The target is tubulin-specific chaperone A: MSDPRIRILKIKTGVVKRLAKEKVTYEKEAAQQRERIQKLKEQDKDGYDIKKQEEVLQESLMMVPDCQRRLAKAFEELKKILDTEQDLKEIEDYIEAEKILQEAEAQLPKEGEIMEMC

The starting nanobody, numbered sequentially along its chain: QWQLVESGGGLVQAGGSLRLSCTASGFTVRLNKMMWYRQTAGNEREWVAFISLGGKTKYADSVKGRFTISRDNAKNTVYLQMNSLKPEDTAVYYCATNSLTDGPRISWGQGTPVTVSS

Predicted starting complex, target first:
Amino acid sequence: MSDPRIRILKIKTGVVKRLAKEKVTYEKEAAQQRERIQKLKEQDKDGYDIKKQEEVLQESLMMVPDCQRRLAKAFEELKKILDTEQDLKEIEDYIEAEKILQEAEAQLPKEGEIMEMC
Amino acid sequence: QWQLVESGGGLVQAGGSLRLSCTASGFTVRLNKMMWYRQTAGNEREWVAFISLGGKTKYADSVKGRFTISRDNAKNTVYLQMNSLKPEDTAVYYCATNSLTDGPRISWGQGTPVTVSS
Repeated sequence: MSDPRIRILKIKTGVVKRLAKEKVTYEKEAAQQRERIQKLKEQDKDGYDIKKQEEVLQESLMMVPDCQRRLAKAFEELKKILDTEQDLKEIEDYIEAEKILQEAEAQLPKEGEIMEMC
Repeated sequence: QWQLVESGGGLVQAGGSLRLSCTASGFTVRLNKMMWYRQTAGNEREWVAFISLGGKTKYADSVKGRFTISRDNAKNTVYLQMNSLKPEDTAVYYCATNSLTDGPRISWGQGTPVTVSS
């Protein structure tokens, strides 16, 4: 209860959870904007209006890499704590942190197709 | 600090089976995405399979249905069960995980050679 490691677990878990949700939100916004642009092209709309909407799309797309970078850092920090503090693994906050890592893993860069160049 | 050690490779007849092992030290397999890659002479390393933190598995199309990735968290070990082996499966097989240091890169084992003869 007064173990400072539990407070740290709660804080770091919350950061990972929030960043993973933010990334999904930005990606969803970008996908919706792409659909709007496609519909404008199908309606033969003015190219100036389409270019304006593409600028909005570009803004949403710029948020995704930054959010992903911050998520990757927060993910690794939480993972290090869980690896170090395994004597806490039966505590609810530890189990929640594991669950959040498992859920957030899909939002990290590349699902295992990273190559090392020698 | 950390280490990945592959074993179980060797010479096997086409249609045969091998089980590769990858034992980790210095980090916890349960908390990390674990992967298998392979490499033939003169080519880049090719992704084969992964197992996620939550136990989700994925396979390259060339091995789907024949290879199974699994793990034993108590032994801190990842396995690749290779069935119905073909001569084109001949390669050096590497165990891998996402970076264990600062930066986005793959950490590799030393590799275990597999030769499939016809």

Every structure and binding outcome here is a computed prediction rather than a measurement.

With K33→R + M35→G + S52→F + G54→A, the binder's predicted hold on the target is about unchanged. Where K33 only grazes target E105 and E111, R33 forms salt bridges with E105 and E113 and leans on I114. In CDR2, F52 also settles against target E105, while positions 35 and 54 contribute little before or after. The pose shifts, and the added contacts bring no net gain, so the starting design remains the reference.

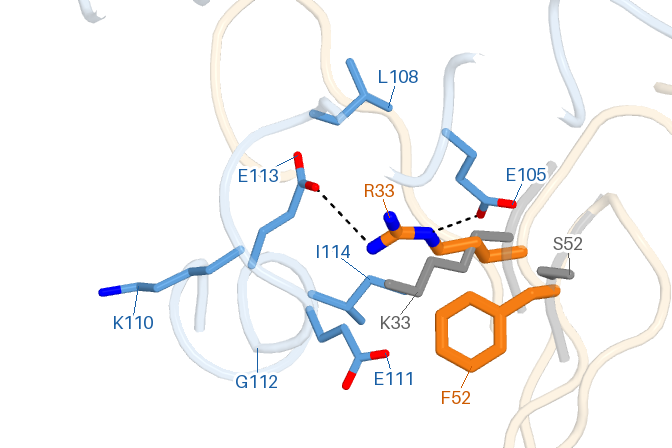
K33→R and S52→F near target E105, E113 and I114, with old side chains in gray, new ones in orange and target residues in blue. These views use one predicted model apiece and draw its polar contacts as dashes; the discussion ignores those that don't recur across predictions.

Per the model, F27→M + R30→G + L31→M probably impairs recognition of the target. This CDR1 mutant cannot be placed reliably, so only the old contacts offer clues. Glycine cannot keep R30's salt bridge to target E98, and flexible methionine may fit less snugly than L31 against target K79, L82 and D83. F27 has little contact to lose.

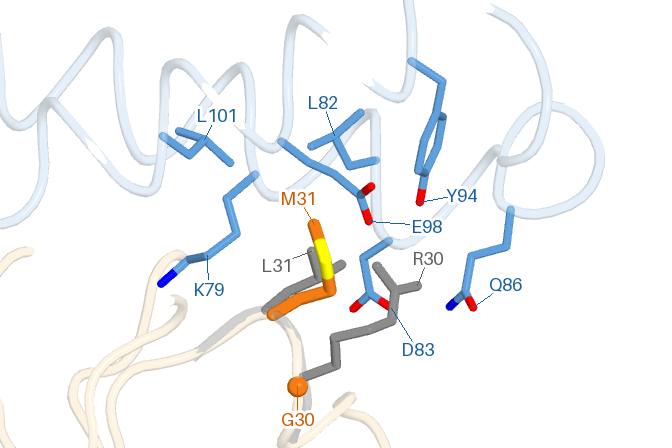
L31→M and R30→G laid onto the reference pose, beside target K79, L82, D83 and E98.

In this binder, T28→H + K33→R + F50→K + S99→D is predicted to boost binding. R33 forms a salt bridge with target E105 and hydrogen bonds to the backbone of E105 and P109, as arginine's branched, charged tip allows. H28 keeps a hydrogen bond to target D83 and rests against Q86. K50 gives up the phenylalanine's contact with target E111, and D99 has no lasting partner. The swaps share the credit, and all four enter the new reference.

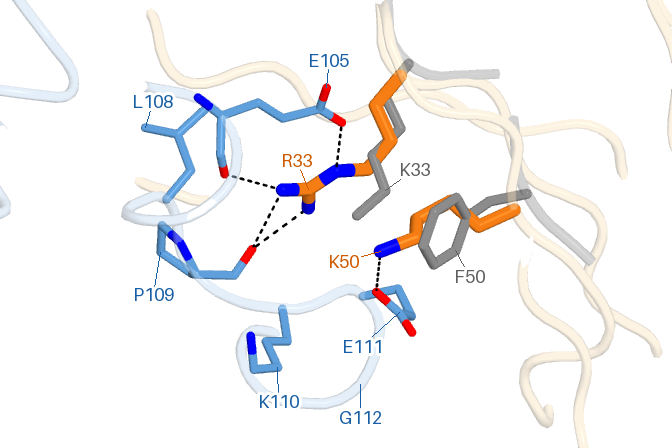
K33→R and F50→K with target E105, P109 and E111.

With L31→H + N32→E + R105→K, the modelled hold on the target loosens. No dependable pose emerges. Histidine puts a polar ring where leucine meets target L82, and glutamate replaces the asparagine that hydrogen bonds to target K79. An acid beside a lysine sounds attractive, but the target's acidic E76 and D83 lie on the same helix. Binder R105 has no stable contact to lose.

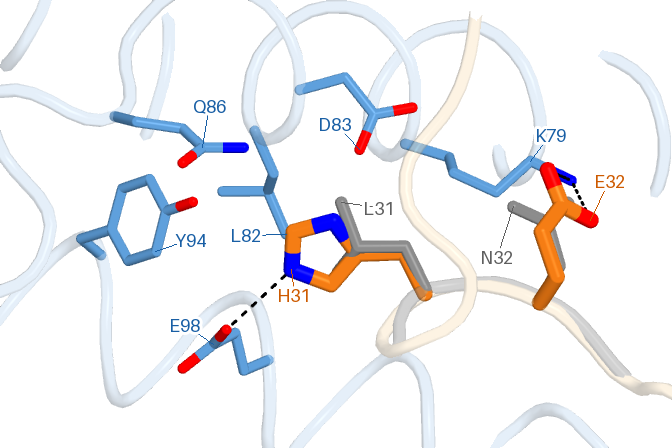
L31→H and N32→E beside target K79, L82 and D83.

Per the model, R33→K alone probably impairs recognition. The binder no longer has a well-defined placement. Lysine keeps the charge but presumably cannot reproduce arginine's simultaneous bonds to the target's E105 side chain and nearby backbone. In this background, arginine is preferred and stays.

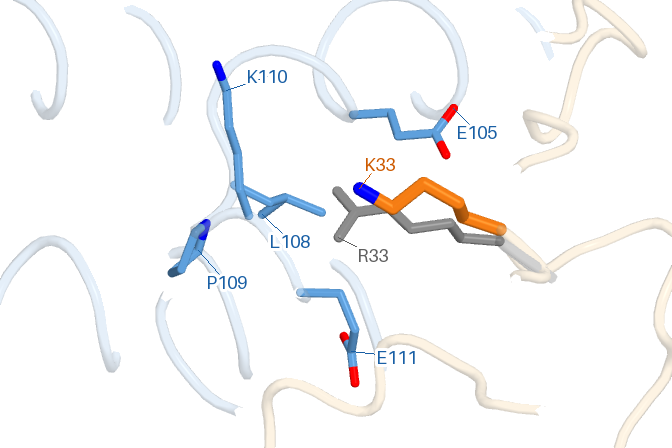
R33→K near target E105, P109 and E111.

In this binder, G54→H is expected to reduce binding sharply. The CDR2 glycine just brushes target Q102 and E105, and the mutant yields no trustworthy complex. A likely reading is that the gap here is too narrow for a ring.

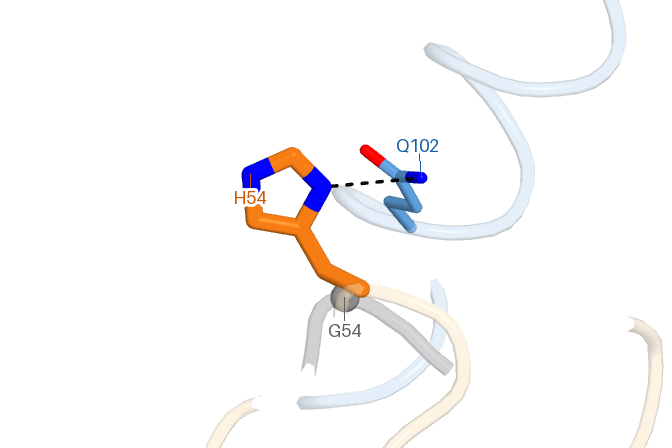
G54→H next to target Q102.

With L100→Y, the predicted hold tightens. This CDR3 leucine lies against target A72, E76 and L108. Tyrosine keeps those contacts, extends to P109 and I114, and adds a backbone hydrogen bond with E76. Binder N98 and I106 also meet target I114, and binder P104 meets P109. The larger ring seems to cover this mostly nonpolar patch more fully, and Y100 joins the reference.

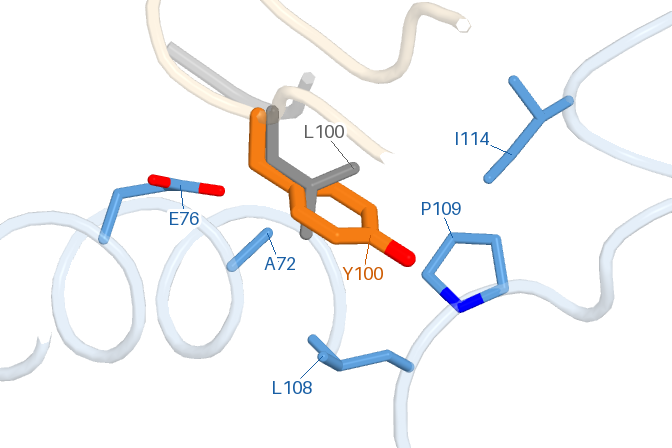
L100→Y among target A72, E76, L108, P109 and I114.

Per the model, G54→A probably enhances recognition of the target. The added methyl turns a glancing contact with target Q102 into real packing, suggesting a space that fits alanine but not histidine. The same swap shows no net benefit in the first mutant, where its companions and background differ. A54 is carried forward.

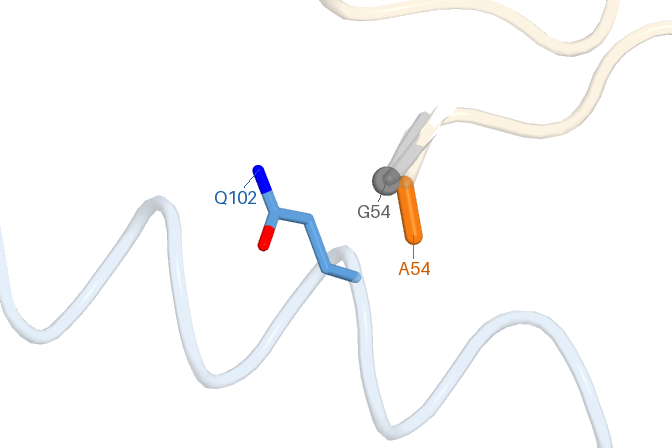
G54→A beside target Q102.

In this binder, L31→F + A54→Y + R105→H greatly reduces predicted binding. The model finds no convincing arrangement. Aromatic rings replace both the leucine against target K79, L82 and D83 and the alanine against Q102, so crowding is plausible at either site. Binder R105 only skims target I114 and M115.

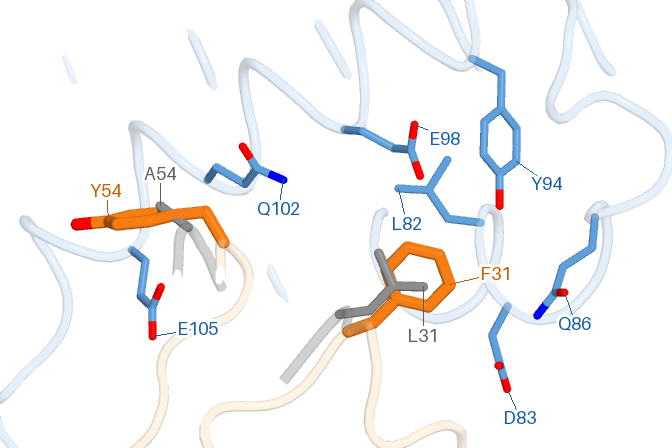
L31→F and A54→Y with target L82, D83 and Q102.

With R33→A + T101→G + I106→L, the computed hold loosens considerably. The pose is uncertain, but alanine cannot make R33's bonds to target E105 and P109. In CDR3, leucine reshapes the side chain touching target I114, and glycine may make the loop floppier. These effects cannot be separated here.

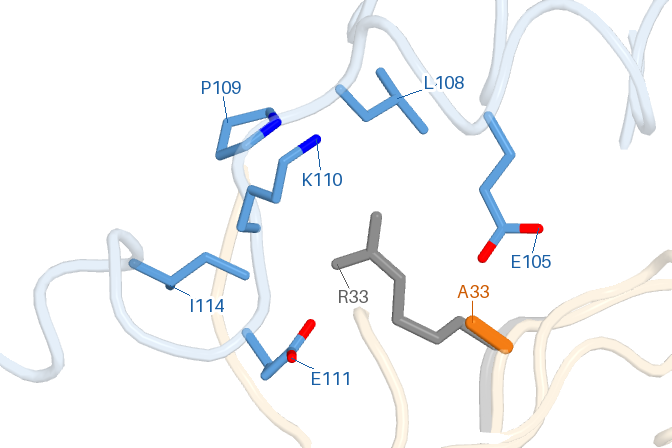
R33→A overlaid on the reference pose, near target E105 and P109.

Per the model, R30→K + L53→T + N98→S + I106→V probably impairs recognition severely. Every swap shortens a contacting side chain, and no reliable pose remains. L53 in CDR2 spans target F75, L101, Q102 and E105, which small, polar threonine is unlikely to manage. The others may weaken the salt bridge to target E98 and the packing around I114.

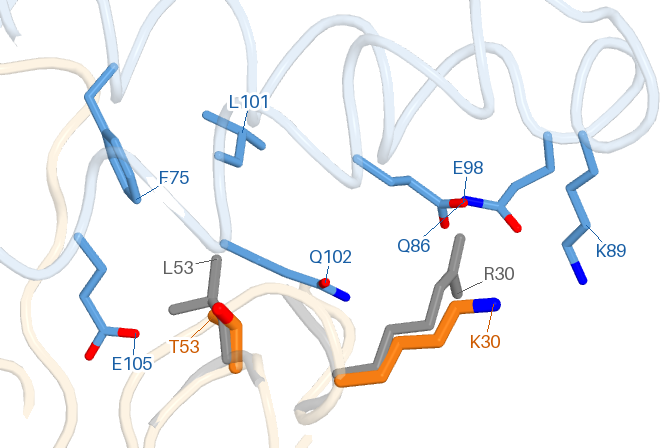
L53→T and R30→K laid onto the reference pose, with target F75, E98, L101 and E105.

In this binder, N32→Y + R33→T + M35→R + L53→R is predicted to cut binding steeply. The mutant has no credible placement. It replaces the binder's partners for target K79, E105 and E111 together, and puts a charge where leucine meets target F75 and L101. Adding arginines near an acidic surface apparently does not compensate.

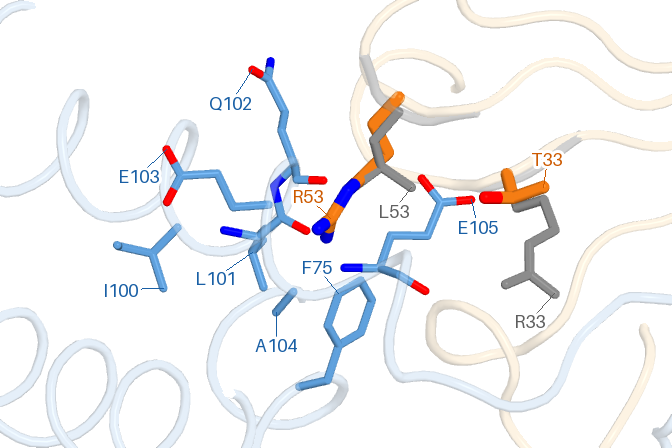
L53→R and R33→T superimposed on the reference pose, near target F75, L101 and E105.

With L31→I, the predicted hold becomes much looser. Isoleucine still touches target L82 and D83 but misses K79. Further away, binder L53 loses target F75, N98 loses I114, and Y100 loses its packing against E76. Moving the branch closer to the backbone seems to unsettle the whole interface, however conservative the swap looks.

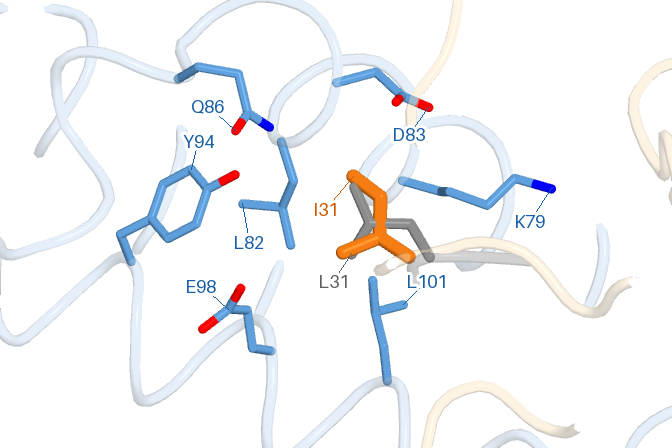
L31→I beside target K79, L82 and D83.

Per the model, H28→T + R30→K + L53→F probably does major harm to recognition. No clear pose is available to explain it. Threonine at 28 already bonds to target D83 and Q86 in the starting design, so suspicion falls more on lysine's shorter reach toward target E98 or phenylalanine's bulk against F75 and L101.

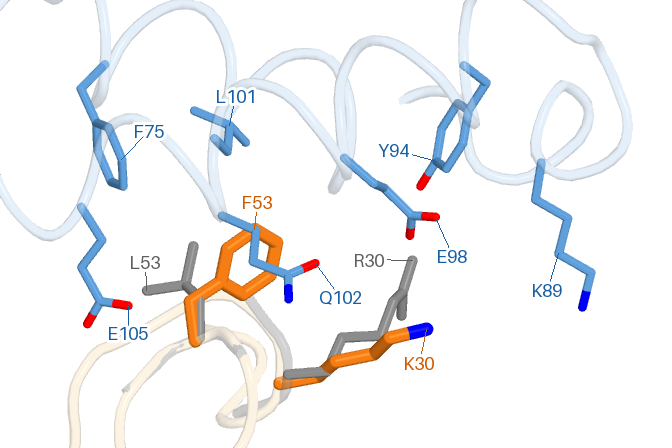
L53→F and R30→K with target F75, E98 and L101.

In this binder, R33→S does not appreciably alter predicted binding. Serine barely reaches target E105, so arginine's salt bridge and backbone bond disappear, as do binder W47's contact with target E111 and L53's with F75. Meanwhile binder N98 gains a hydrogen bond to target E111, and I106 picks up M115. These may compensate, so arginine is not indispensable, though the reference keeps it.

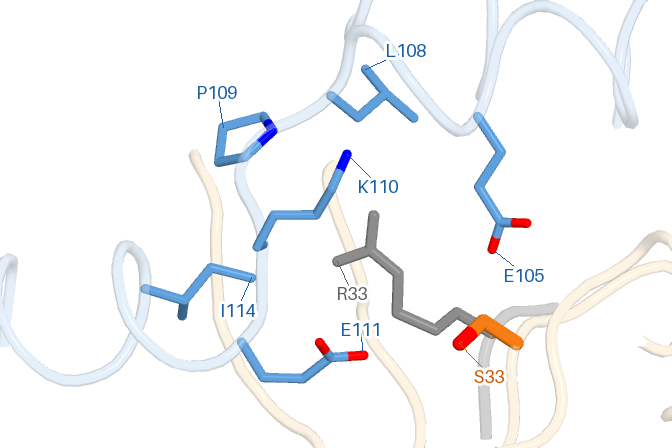
R33→S near target E105, P109 and E111.

With R30→K + L31→F + L53→F, the modelled hold slackens drastically. Both leucines, one against target L82 and the other against F75 and L101, become rigid rings, and the binder finds no definite pose. Poor shape matching is a reasonable guess, although the altered partner for target E98 could also matter.

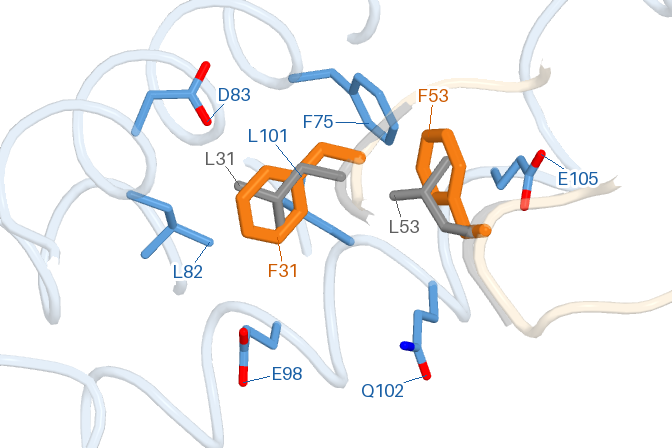
L31→F and L53→F among target F75, L82, D83 and L101.

Per the model, N32→S probably impairs recognition heavily. The CDR1 asparagine both lies against target K79 and hydrogen bonds to it, whereas serine makes no lasting contact. The pose shifts, and binder Y100 stops packing against target E76. Serine is probably too short to preserve a contact that helps position the binder.

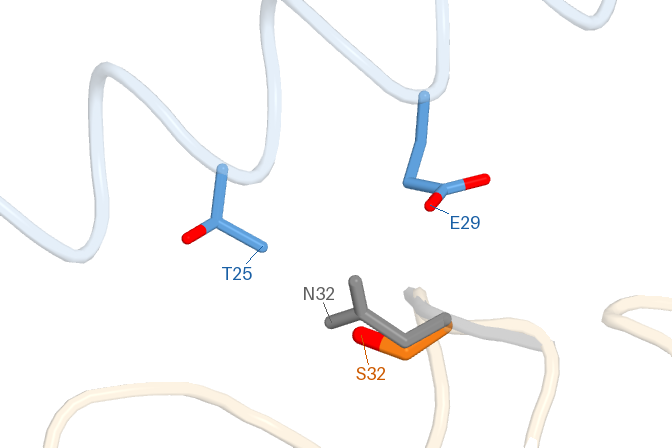
N32→S with the reference binder laid onto the mutant's pose, near target T25 and E29.

In this binder, H28→T + R33→K + N98→V is expected to boost binding. T28 hydrogen bonds to target D83 and Q86, with a backbone bond to D83 as well. K33 still rests on target E105 but moves its salt bridge to E111, and V98 offers target I114 a nonpolar partner. Binder Y37, D99 and Y100 gain target M115, E76 and F75 respectively, while L31 loses K79 and M35 loses E111. Since R33→K alone hurts in an earlier background, its effect appears to depend on context. This mutant becomes the reference.

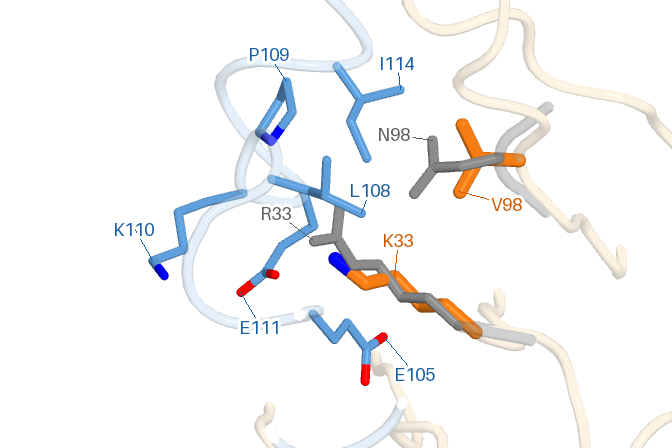
R33→K and N98→V with target E105, E111 and I114.

With T101→G, the predicted hold is essentially unchanged. This CDR3 threonine only brushes target K73 and E76, and glycine is similarly peripheral, also grazing A72. The side chain seems to contribute little, and the reference keeps T101.

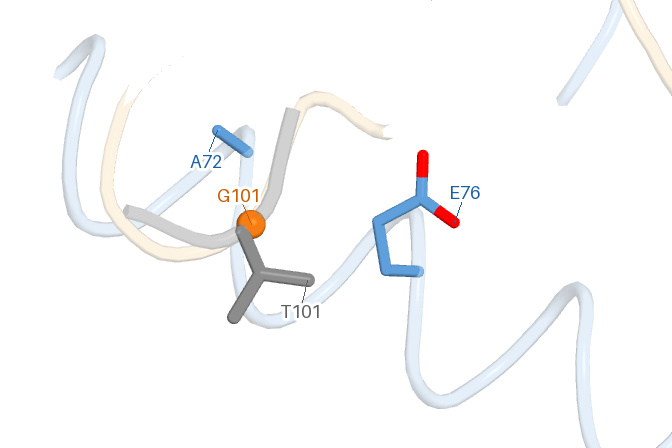
T101→G near target A72 and E76.

The best design overall is the H28→T + R33→K + N98→V mutant, predicted to bind far better than the start: QWQLVESGGGLVQAGGSLRLSCTASGFTVRLNKMMWYRQTAGNEREWVAKISLAGKTKYADSVKGRFTISRDNAKNTVYLQMNSLKPEDTAVYYCATVDYTDGPRISWGQGTPVTVSS

Positions 28 and 33 are back to their starting residues, leaving a net change of F50→K + G54→A + N98→V + S99→D + L100→Y, and the complex is modelled with confidence.

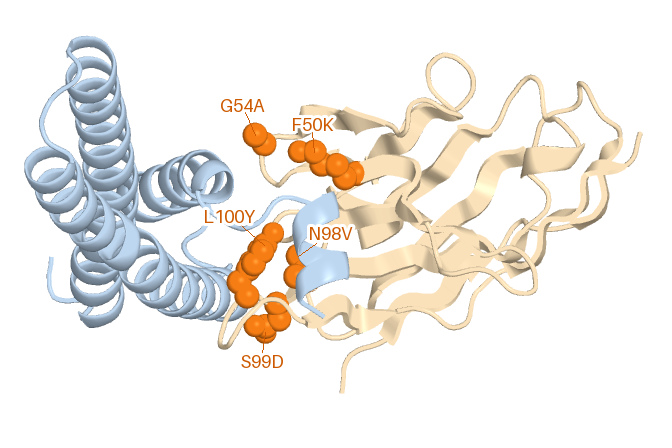
The final complex, with the target in pale blue, the binder in pale orange and side chains that differ from the start as orange spheres.

The predictions favor a binder that combines closely fitted nonpolar side chains with well-placed polar ones. In CDR1, that means leucine at 31 against target L82 and D83 and asparagine at 32 for target K79, supported by T28 bonding to target D83 and Q86 and R30 pairing with target E98. Position 33 can use arginine or lysine near target E105 and E111, or even serine, depending on the rest of the binder.

In CDR2, they favor leucine at 53 over target F75 and L101, although it is never varied alone, and a small alanine at 54 against Q102. In CDR3, they favor tyrosine at 100 across target A72, F75, L108, P109 and I114. Binder V98, P104 and I106 gather around target I114, while framework Y37 and W108 meet M115.

The clearest things to avoid are isoleucine at 31, shortening 32 to serine and a bulky ring at 54. Every combination that replaces R30, L31 or L53 is also predicted to bind worse, so these are best kept, even when a replacement looks chemically similar.